# Substitutions in an antibody Fv directed at a C-type cytochrome

The antibody Fv covered a patch of a C-type cytochrome from Cyanophyceae made up of a short helical stretch bearing an arginine and neighbouring loops of mixed hydrophobic and polar residues. All structures and outcomes came from computation, not from experiment.

Target sequence: MVGVPDRALAINVPQGAELFNSNCARCHINGQNLILPDKNLQYDTLQTYQMNSVEAIAHQIRHGKNIMPAFGDQFSPEQLENIATYVLMNAQQGWNAVAQSPSP

Starting design: VH: QVQLKESGPGLVAPSQSLSITCTVSGFSLTDNNVHWVRQPPGKGLEWLGMMWVGVAKDYNSALKSRLSISKDNSKSQVFLKMNSLQTDDTAMYYCASESPDIVGLMDYWGQGTSVTVSS VL: DIVMTQSPSSLAMSVGQKVTMNCKSSQSVADGPDSPNLLAWYQQKPGQSPKLLIYFASNRASGVPDRFIGSGSGTDFTLTISSVEAEDLADYFCQQVFTQSLTFGGGTKVEIK

Computed backbone of the complex, before any changes:
Amino acid sequence: MVGVPDRALAINVPQGAELFNSNCARCHINGQNLILPDKNLQYDTLQTYQMNSVEAIAHQIRHGKNIMPAFGDQFSPEQLENIATYVLMNAQQGWNAVAQSPSP
Amino acid sequence: QVQLKESGPGLVAPSQSLSITCTVSGFSLTDNNVHWVRQPPGKGLEWLGMMWVGVAKDYNSALKSRLSISKDNSKSQVFLKMNSLQTDDTAMYYCASESPDIVGLMDYWGQGTSVTVSS
Amino acid sequence: DIVMTQSPSSLAMSVGQKVTMNCKSSQSVADGPDSPNLLAWYQQKPGQSPKLLIYFASNRASGVPDRFIGSGSGTDFTLTISSVEAEDLADYFCQQVFTQSLTFGGGTKVEIK
């Protein structure tokens, strides 16, 4: 009998980093926004727009906004949460950890 | 130097599907987006859609039900498929890529490939 | 979808004259008063692929001569050629890049008399 995974306990921040770097960094490297600089991913900006939660960030990744594409058909809810967690953790650290070179 | 080249069937019968390949060089498809645009003879430009660096795709909302865009990063190829062709789908079809510093703006264009939909 | 309306559909000018063409969007292409207008202009000479001229409404792309001037904001945009040259014979298209479904205007054909 195949067990049902406990999704509430399965946060995978390394996967979030991989998906962010391959899908989001074109526009959002180092927490920037290369199209709309004022709508960046710095923690203060996230607070201003009430985007400083995993739930809000994941919702926006799922649906997109303006030119930002929607990923709801491409990523599972778990993957969206992993990306959102990566974004929020880096925003809370001022994106200093992202300034390190990515592993090869 | 960035180069894009479209390759398509030339002549297609009505109700059939169109498949066009865009082969790129001078950049990796993991680093830049590719757009599809068409132009009927004597008419204006119509954006068809785009393939993002990752997995995302966007389509012209009026044509979305007939379009499919995909890519193969290892072959440096982007693919456009359009179903249920009619004669008014006759056009020059272009692929284009963005400037590295400016997302959304088509700075490099292929020469285009002509597609005629005729019985 | 944002509808982009260009006027006039065509015009003819003598070398050295000022050319003005307009692009109107059905809604704002800026995400607030301090945000850039996500509007581009393209030139397409006869038999050629399109070429990017102007981005963010007023910035000239690399290698574009100073005579090409983009202006406007919100929903009303203008491309001006301050002193037209014979090589400027082309179709000109505006495009919004604000939404996920990018749209072009219908174009303005510039002819040289």

Numbering runs sequentially along each chain and follows no antibody scheme. Binder residues are marked VH or VL; all others belong to the target.

## 1. VH V55E with VL V97A/Q100T

VH V55 lay against target F71, Q74 and F75, with a backbone hydrogen bond to N23. VL V97 grazed I67, and VL Q100 lay along N66 to M68, hydrogen bonding to their backbone. In predicted binding, these substitutions left the variant far inferior to the starting design.

VH E55 lost the valine's packing and hydrogen bond, and VL T100 no longer bonded to M68. A charge beside two phenylalanines was probably unfavorable, although its effect was not isolated.

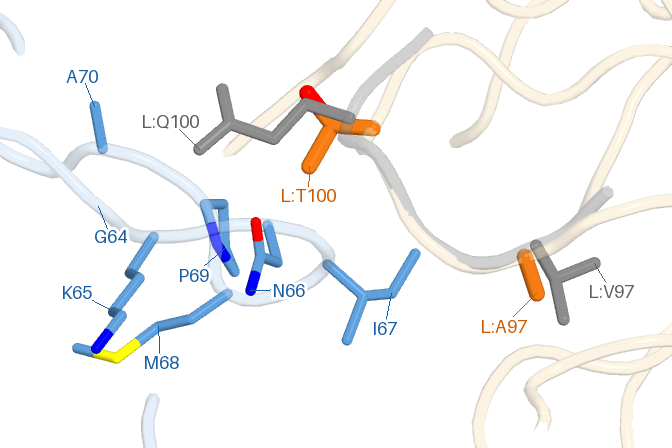
VL Q100T and V97A near target N66 to P69, with old side chains in gray, new ones in orange and target residues in blue. In every panel, a dashed line is a polar contact in that particular model; the text goes by what most predictions agree on, which may be fewer bonds.

## 2. VH D31L/D58P/S99K

VH D31 had marginal contact with target R26, as did VH D58 with I67 and P69, while the backbone of VH S99 hydrogen bonded to R26. The computed outcome was a loss of binding relative to the starting design.

VH K99 kept that bond, and VH W52 gained one to N23, so the contacts did not explain the loss.

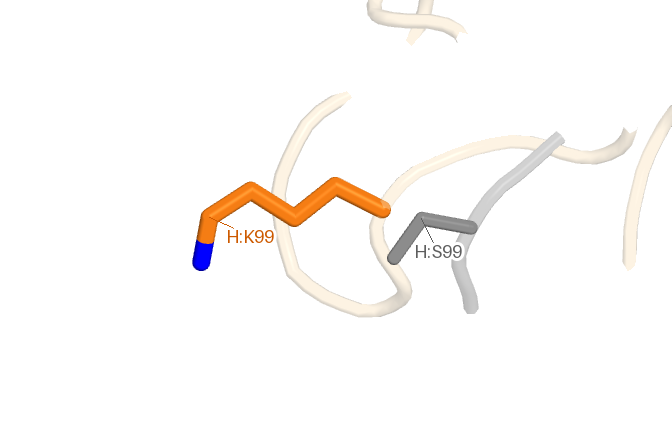
VH S99K, with no target residue close enough to be drawn.

## 3. VH W52I with VL T99I

VH W52, in CDR-H2, rested on target C27 and P69, whereas VL T99 only brushed N66 and I67. The pair was modelled as a large regression from the starting design.

The variant could not be placed reliably on the target. Isoleucine may have been too small to replace the broad indole ring, but neither substitution was tried alone.

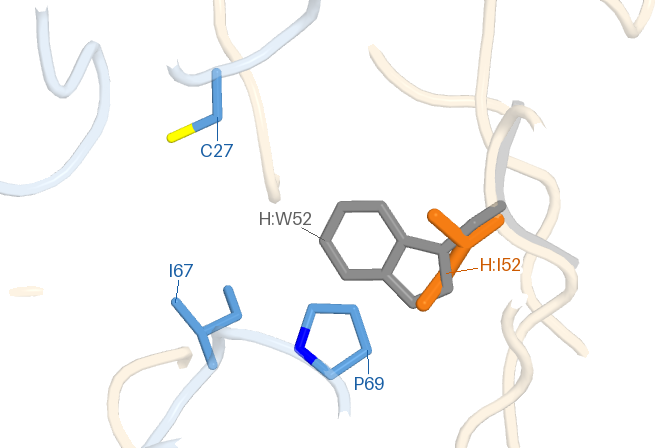
VH W52I with target C27, I67 and P69.

## 4. VH D31Y with VL D31N

VH D31 sat at the fringe of target R26, and VL D31 packed against L36 and formed a salt bridge with K39. The predicted interface was worse than that of the starting design.

VL N31 kept the packing but lost the salt bridge, and VH Y31 added nothing. Removing the charge opposite the lysine was the likeliest cause.

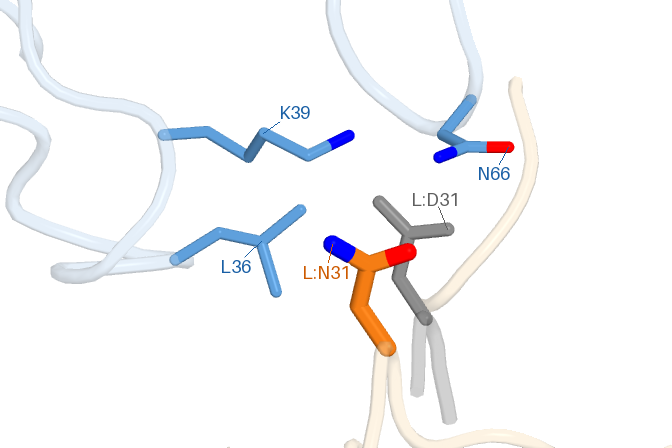
VL D31N with target L36, K39 and N66.

## 5. VH S99K

This round isolated the substitution of VH S99, whose backbone in CDR-H3 bonded to target R26. Against the starting design, the variant was at a disadvantage in predicted binding.

The bond disappeared, although VH D31 gained one to R26 and VH V103 reached I67. Because the bond had survived in round 2, an unfavorable positive charge near the arginine may better explain both results.

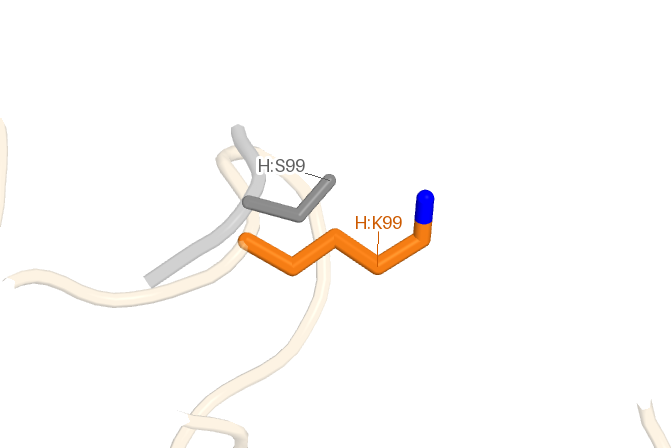
VH S99K, with no target residue within drawing distance.

## 6. VH G54Y with VL D31N/F98Y

VH G54 skirted target S22 and N23, and VL D31 engaged L36 and K39. VL F98 leaned on N66 and shared a backbone hydrogen bond with I67. The substitutions were predicted to make the binder far inferior to the starting design.

No dependable binding arrangement emerged. A tyrosine crowding the helix and the loss of the acidic partner for K39 could both have contributed.

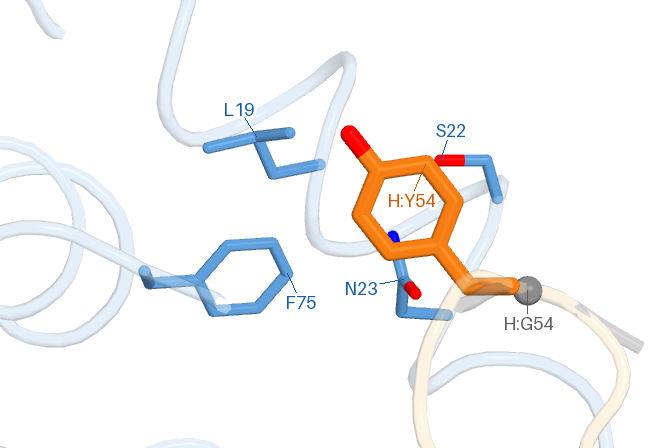
VH G54Y, laid onto the earlier design's pose, with target L19, S22, N23 and F75.

## 7. VH G54H

Only VH G54, lightly touching target S22 and N23, was changed. The outcome was a large predicted loss of binding compared with the starting design.

The Fv again had no reliable placement. This position probably lacked room for a side chain or needed a backbone conformation that glycine adopts most easily.

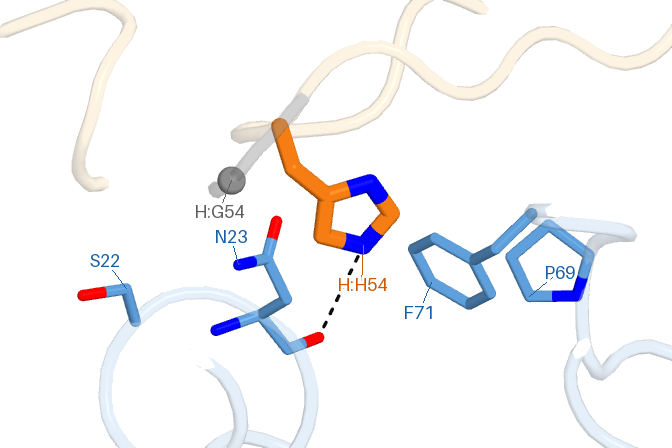
VH G54H with target S22, N23, P69 and F71.

## 8. VH V55T with VL D31R/L38T

VH V55 covered target F71, Q74 and F75, VL D31 paired with K39, and VL L38 lay on I35 and L36. The variant represented a large computed regression from the starting design.

Its position on the target was too uncertain to assign contacts. Plausibly, the threonines weakened two hydrophobic contacts while the arginine repelled K39.

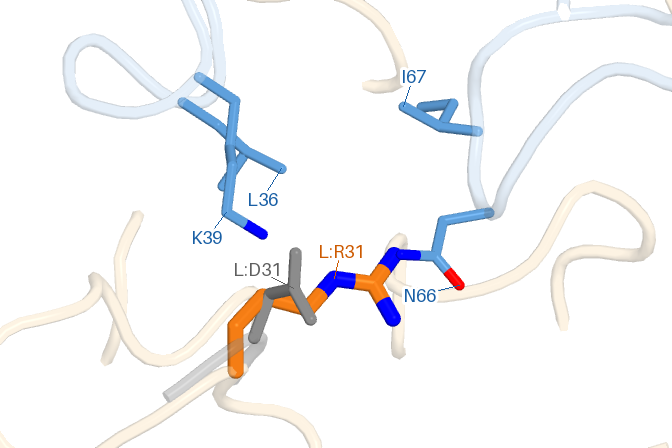
VL D31R, laid onto the earlier design's pose, with target L36, K39, N66 and I67.

## 9. VH N33A

VH N33, in CDR-H1, made only glancing contact with target R26. With alanine, the predicted interface was better than that of the starting design, and the variant became the best design so far.

VH A33 had no stable contact itself, but VH D31 gained a backbone hydrogen bond to R26, and VH W52 packed against I67 in place of VL Q100. The benefit was presumably indirect, with neighbours settling around the smaller residue.

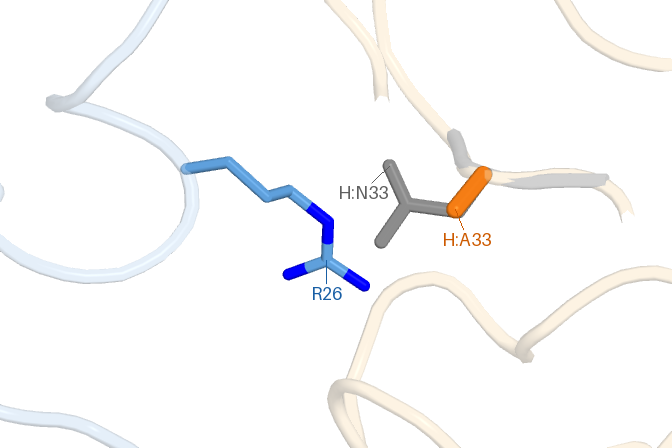
VH N33A with target R26.

## 10. VH N32L/G104I

VH N32, originally hydrogen bonded to target R26, now only grazed it, and VH G104 made no lasting contact. Against the best design so far, the predicted advantage went to the variant, and both substitutions were carried forward.

VH I104 packed against I35 and I67, while VH L32 stayed peripheral. VL Q100 regained I67, but VH D31 lost its bond to R26 and VL L38 its packing on L36. Bridging two target isoleucines with a hydrophobic side chain probably helped, although the substitutions were not separated.

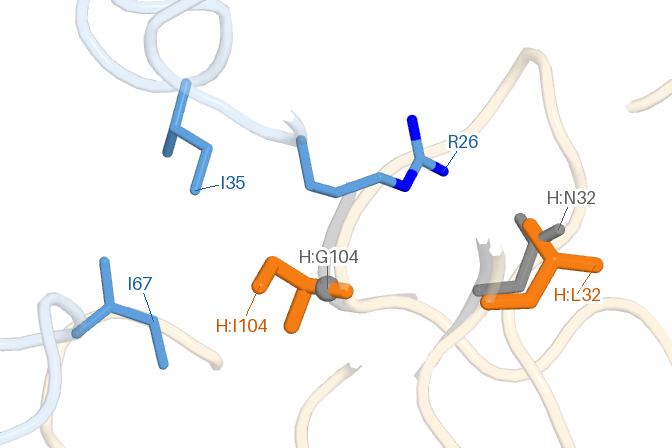
VH G104I and N32L with target R26, I35 and I67.

## 11. VH V55G

This substitution removed the side chain that sat on target F71, Q74 and F75. It was predicted to make the binder far inferior to the best design so far.

That packing and the backbone bond to N23 vanished, and VH V53 came away from R26. The valine probably both covered the aromatic patch and steadied CDR-H2.

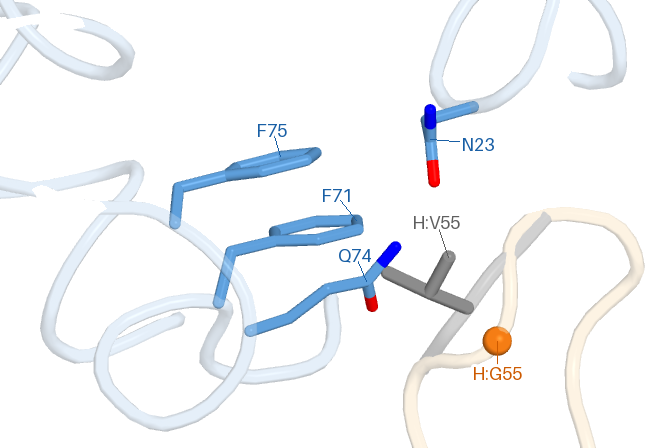
VH V55G with target N23, F71, Q74 and F75.

## 12. VL S35Y/F98A/T99G

VL S35 had no consistent contact, VL F98 held target N66 and I67, and VL T99 brushed the same pair. The modelled outcome was a loss of binding relative to the best design so far.

VL Y35 packed against D38 and K39 and hydrogen bonded to Y49, but VL A98 lost both the packing on N66 and the backbone bond to I67. Loosening CDR-L3 apparently outweighed the new contacts.

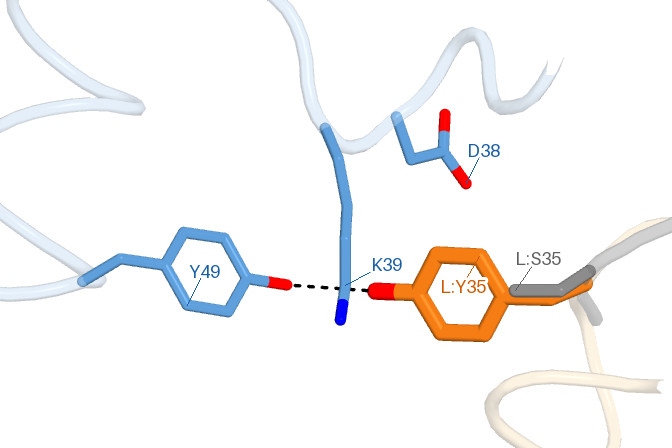
VL S35Y with target D38, K39 and Y49.

## 13. VH E98D

VH E98 formed a salt bridge with target R26. Shortening it brought essentially no predicted change from the best design so far, and the substitution was not kept.

VH D98 preserved the salt bridge, suggesting that charge mattered more than length. Elsewhere, packing on L36 increased, VH I104 left I35, and a backbone bond to R26 shifted from VH P100 to VH D31.

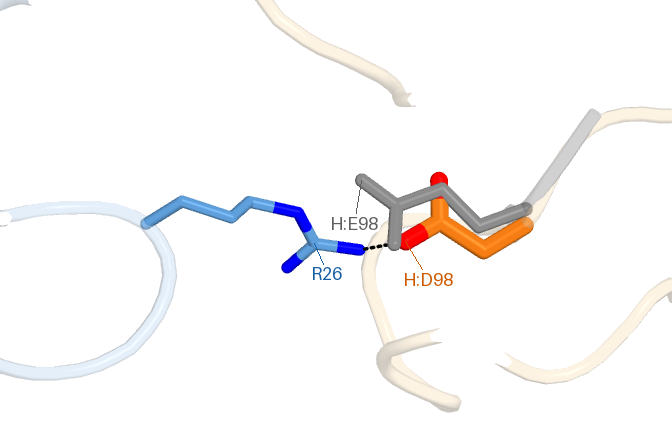
VH E98D with target R26.

## 14. VH G54A/D58Y

VH G54 bordered target S22 and N23, and VH D58 just reached P69. The computed interface was far worse than that of the best design so far.

VH A54 pressed on N23, and VH Y58 packed against I67 and P69 and bonded to the I67 backbone. However, VH V55 lost its bond to N23 and its packing on F75. Even a methyl group at VH position 54 may have displaced the loop, though the tyrosine could have shared responsibility.

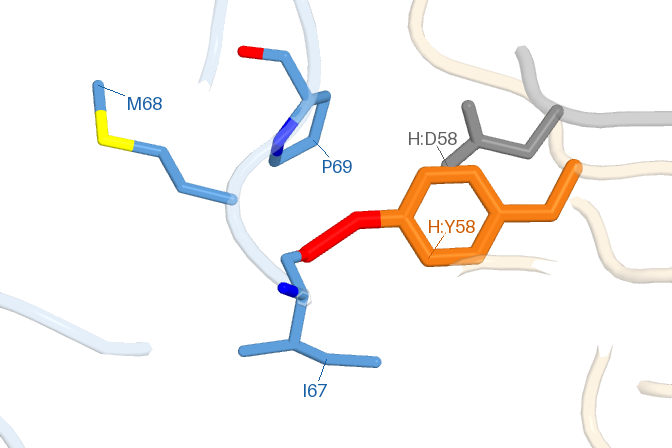
VH D58Y with target I67, M68 and P69.

## 15. VH V55G with VL Q100S

VH V55 occupied the patch around target F71, while VL Q100 packed against N66 and I67 and bonded to the backbone of N66 and M68. In predicted binding, the advantage lay with the best design so far.

VH G55 shed the same contacts as in round 11, and VL S100 made only a backbone bond to N66. The missing valine probably drove the loss; the contacts did not clearly show why it was milder this time.

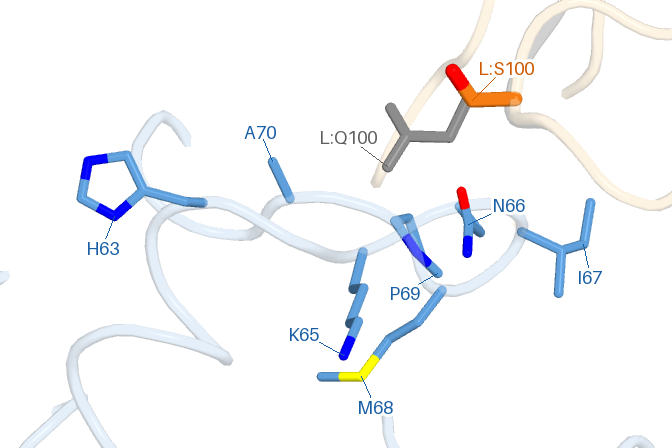
VL Q100S with target N66, I67, M68 and neighbouring residues.

## 16. VH I102N

VH I102, in CDR-H3, scarcely contacted target R26. Asparagine left predicted binding on par with the best design so far and was not carried forward.

VH N102 remained equally peripheral, which probably explained the tolerance for a polar residue. Contacts gained elsewhere with R26 and L36 brought no evident benefit.

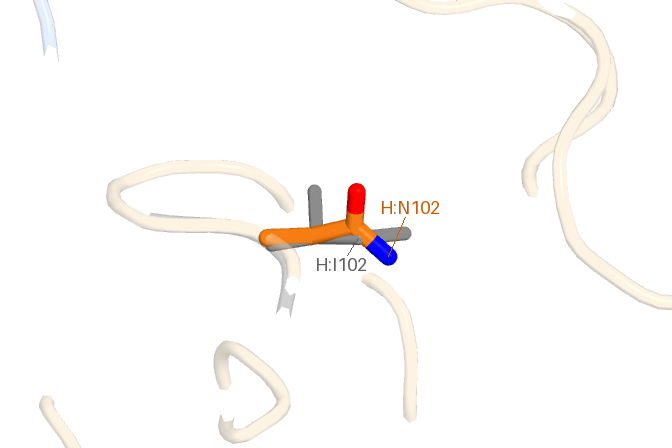
VH I102N, with no target residue near enough to appear.

## 17. VH D58W

VH D58, at the edge of target P69, was replaced on its own. The outcome was a predicted loss of binding compared with the best design so far.

VH W58 packed against I67 and P69, but packing was lost between VH V103 and R26, VH I104 and I35, and VL F98 and N66. The bulky ring seemingly made its contacts at the expense of the wider fit.

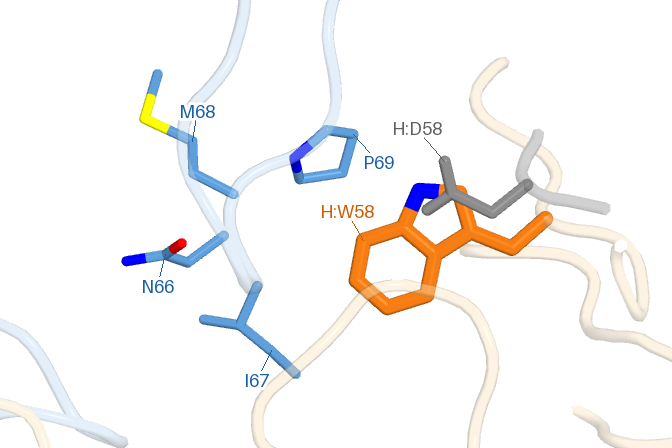
VH D58W with target N66, I67, M68 and P69.

## 18. VH A33N/I102L with VL Q100T

VH A33, which had no stable contact, reverted to asparagine. VH I102 grazed target R26, and VL Q100 engaged N66, I67 and M68. The combination was a predicted improvement on the best design so far and was kept.

VL T100 shared a backbone hydrogen bond with N66 and packed against I67, while VH N33 and VH L102 only brushed R26. VH D31 bonded to R26, and VL P36 and VL L38 packed against L36, but these gains had also appeared in round 16 without benefit. The contacts therefore did not settle the cause, and no single substitution could be credited.

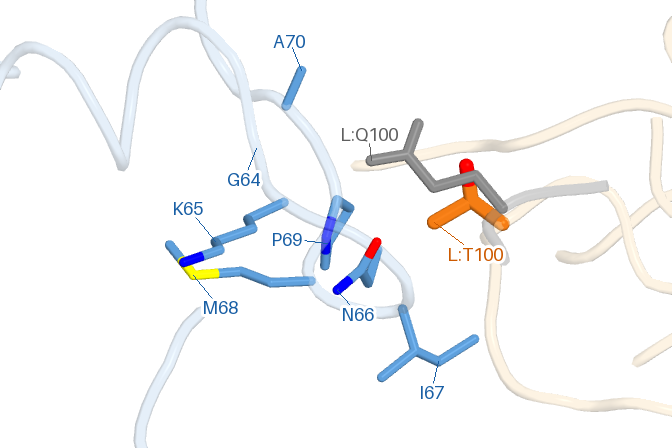
VL Q100T with the target loop from G64 to A70.

## The final design and what the target favored

The best design overall came from round 18 and carried VH N32L/I102L/G104I and VL Q100T. Its interface was modelled with confidence, and its predicted binding was far better than that of the starting design.

Final design: VH: QVQLKESGPGLVAPSQSLSITCTVSGFSLTDLNVHWVRQPPGKGLEWLGMMWVGVAKDYNSALKSRLSISKDNSKSQVFLKMNSLQTDDTAMYYCASESPDLVILMDYWGQGTSVTVSS VL: DIVMTQSPSSLAMSVGQKVTMNCKSSQSVADGPDSPNLLAWYQQKPGQSPKLLIYFASNRASGVPDRFIGSGSGTDFTLTISSVEAEDLADYFCQQVFTTSLTFGGGTKVEIK

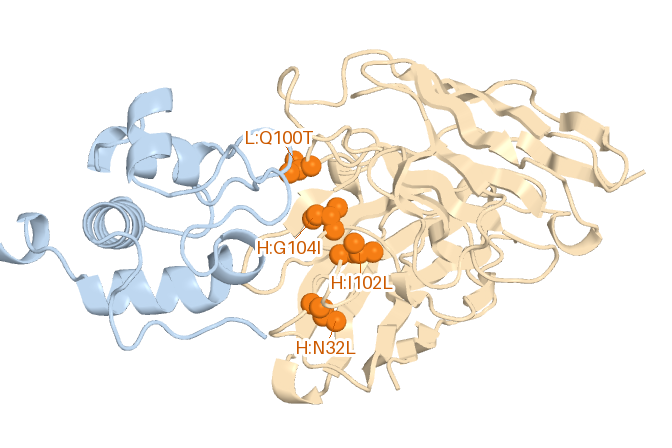
The final complex, with the target in pale blue, the binder in pale orange and side chains that differ from the start as orange spheres.

The predictions favored acidic partners for the target's two basic contact residues. R26 took glutamate or aspartate at VH position 98, supported by backbone hydrogen bonds from VH D31, VH S99 and VH P100. K39 paired with VL D31, and every variant lacking that aspartate fared worse, though each carried other substitutions.

They also favored hydrophobic cover for the target loops: VH V55 on F71 and F75, VH W52 on P69, VH V103 on L34 and I35, VH I104 across I35 and I67, and VL L38 on I35 and L36. VL F98 and VL T100 held N66 and I67 through packing and backbone hydrogen bonds.

The predictions argued against replacing VH G54, making VH V55 smaller or polar, and placing lysine at VH position 99 or a large aromatic at VH position 58. Overall, they favored new contacts only where the main existing ones stayed in place.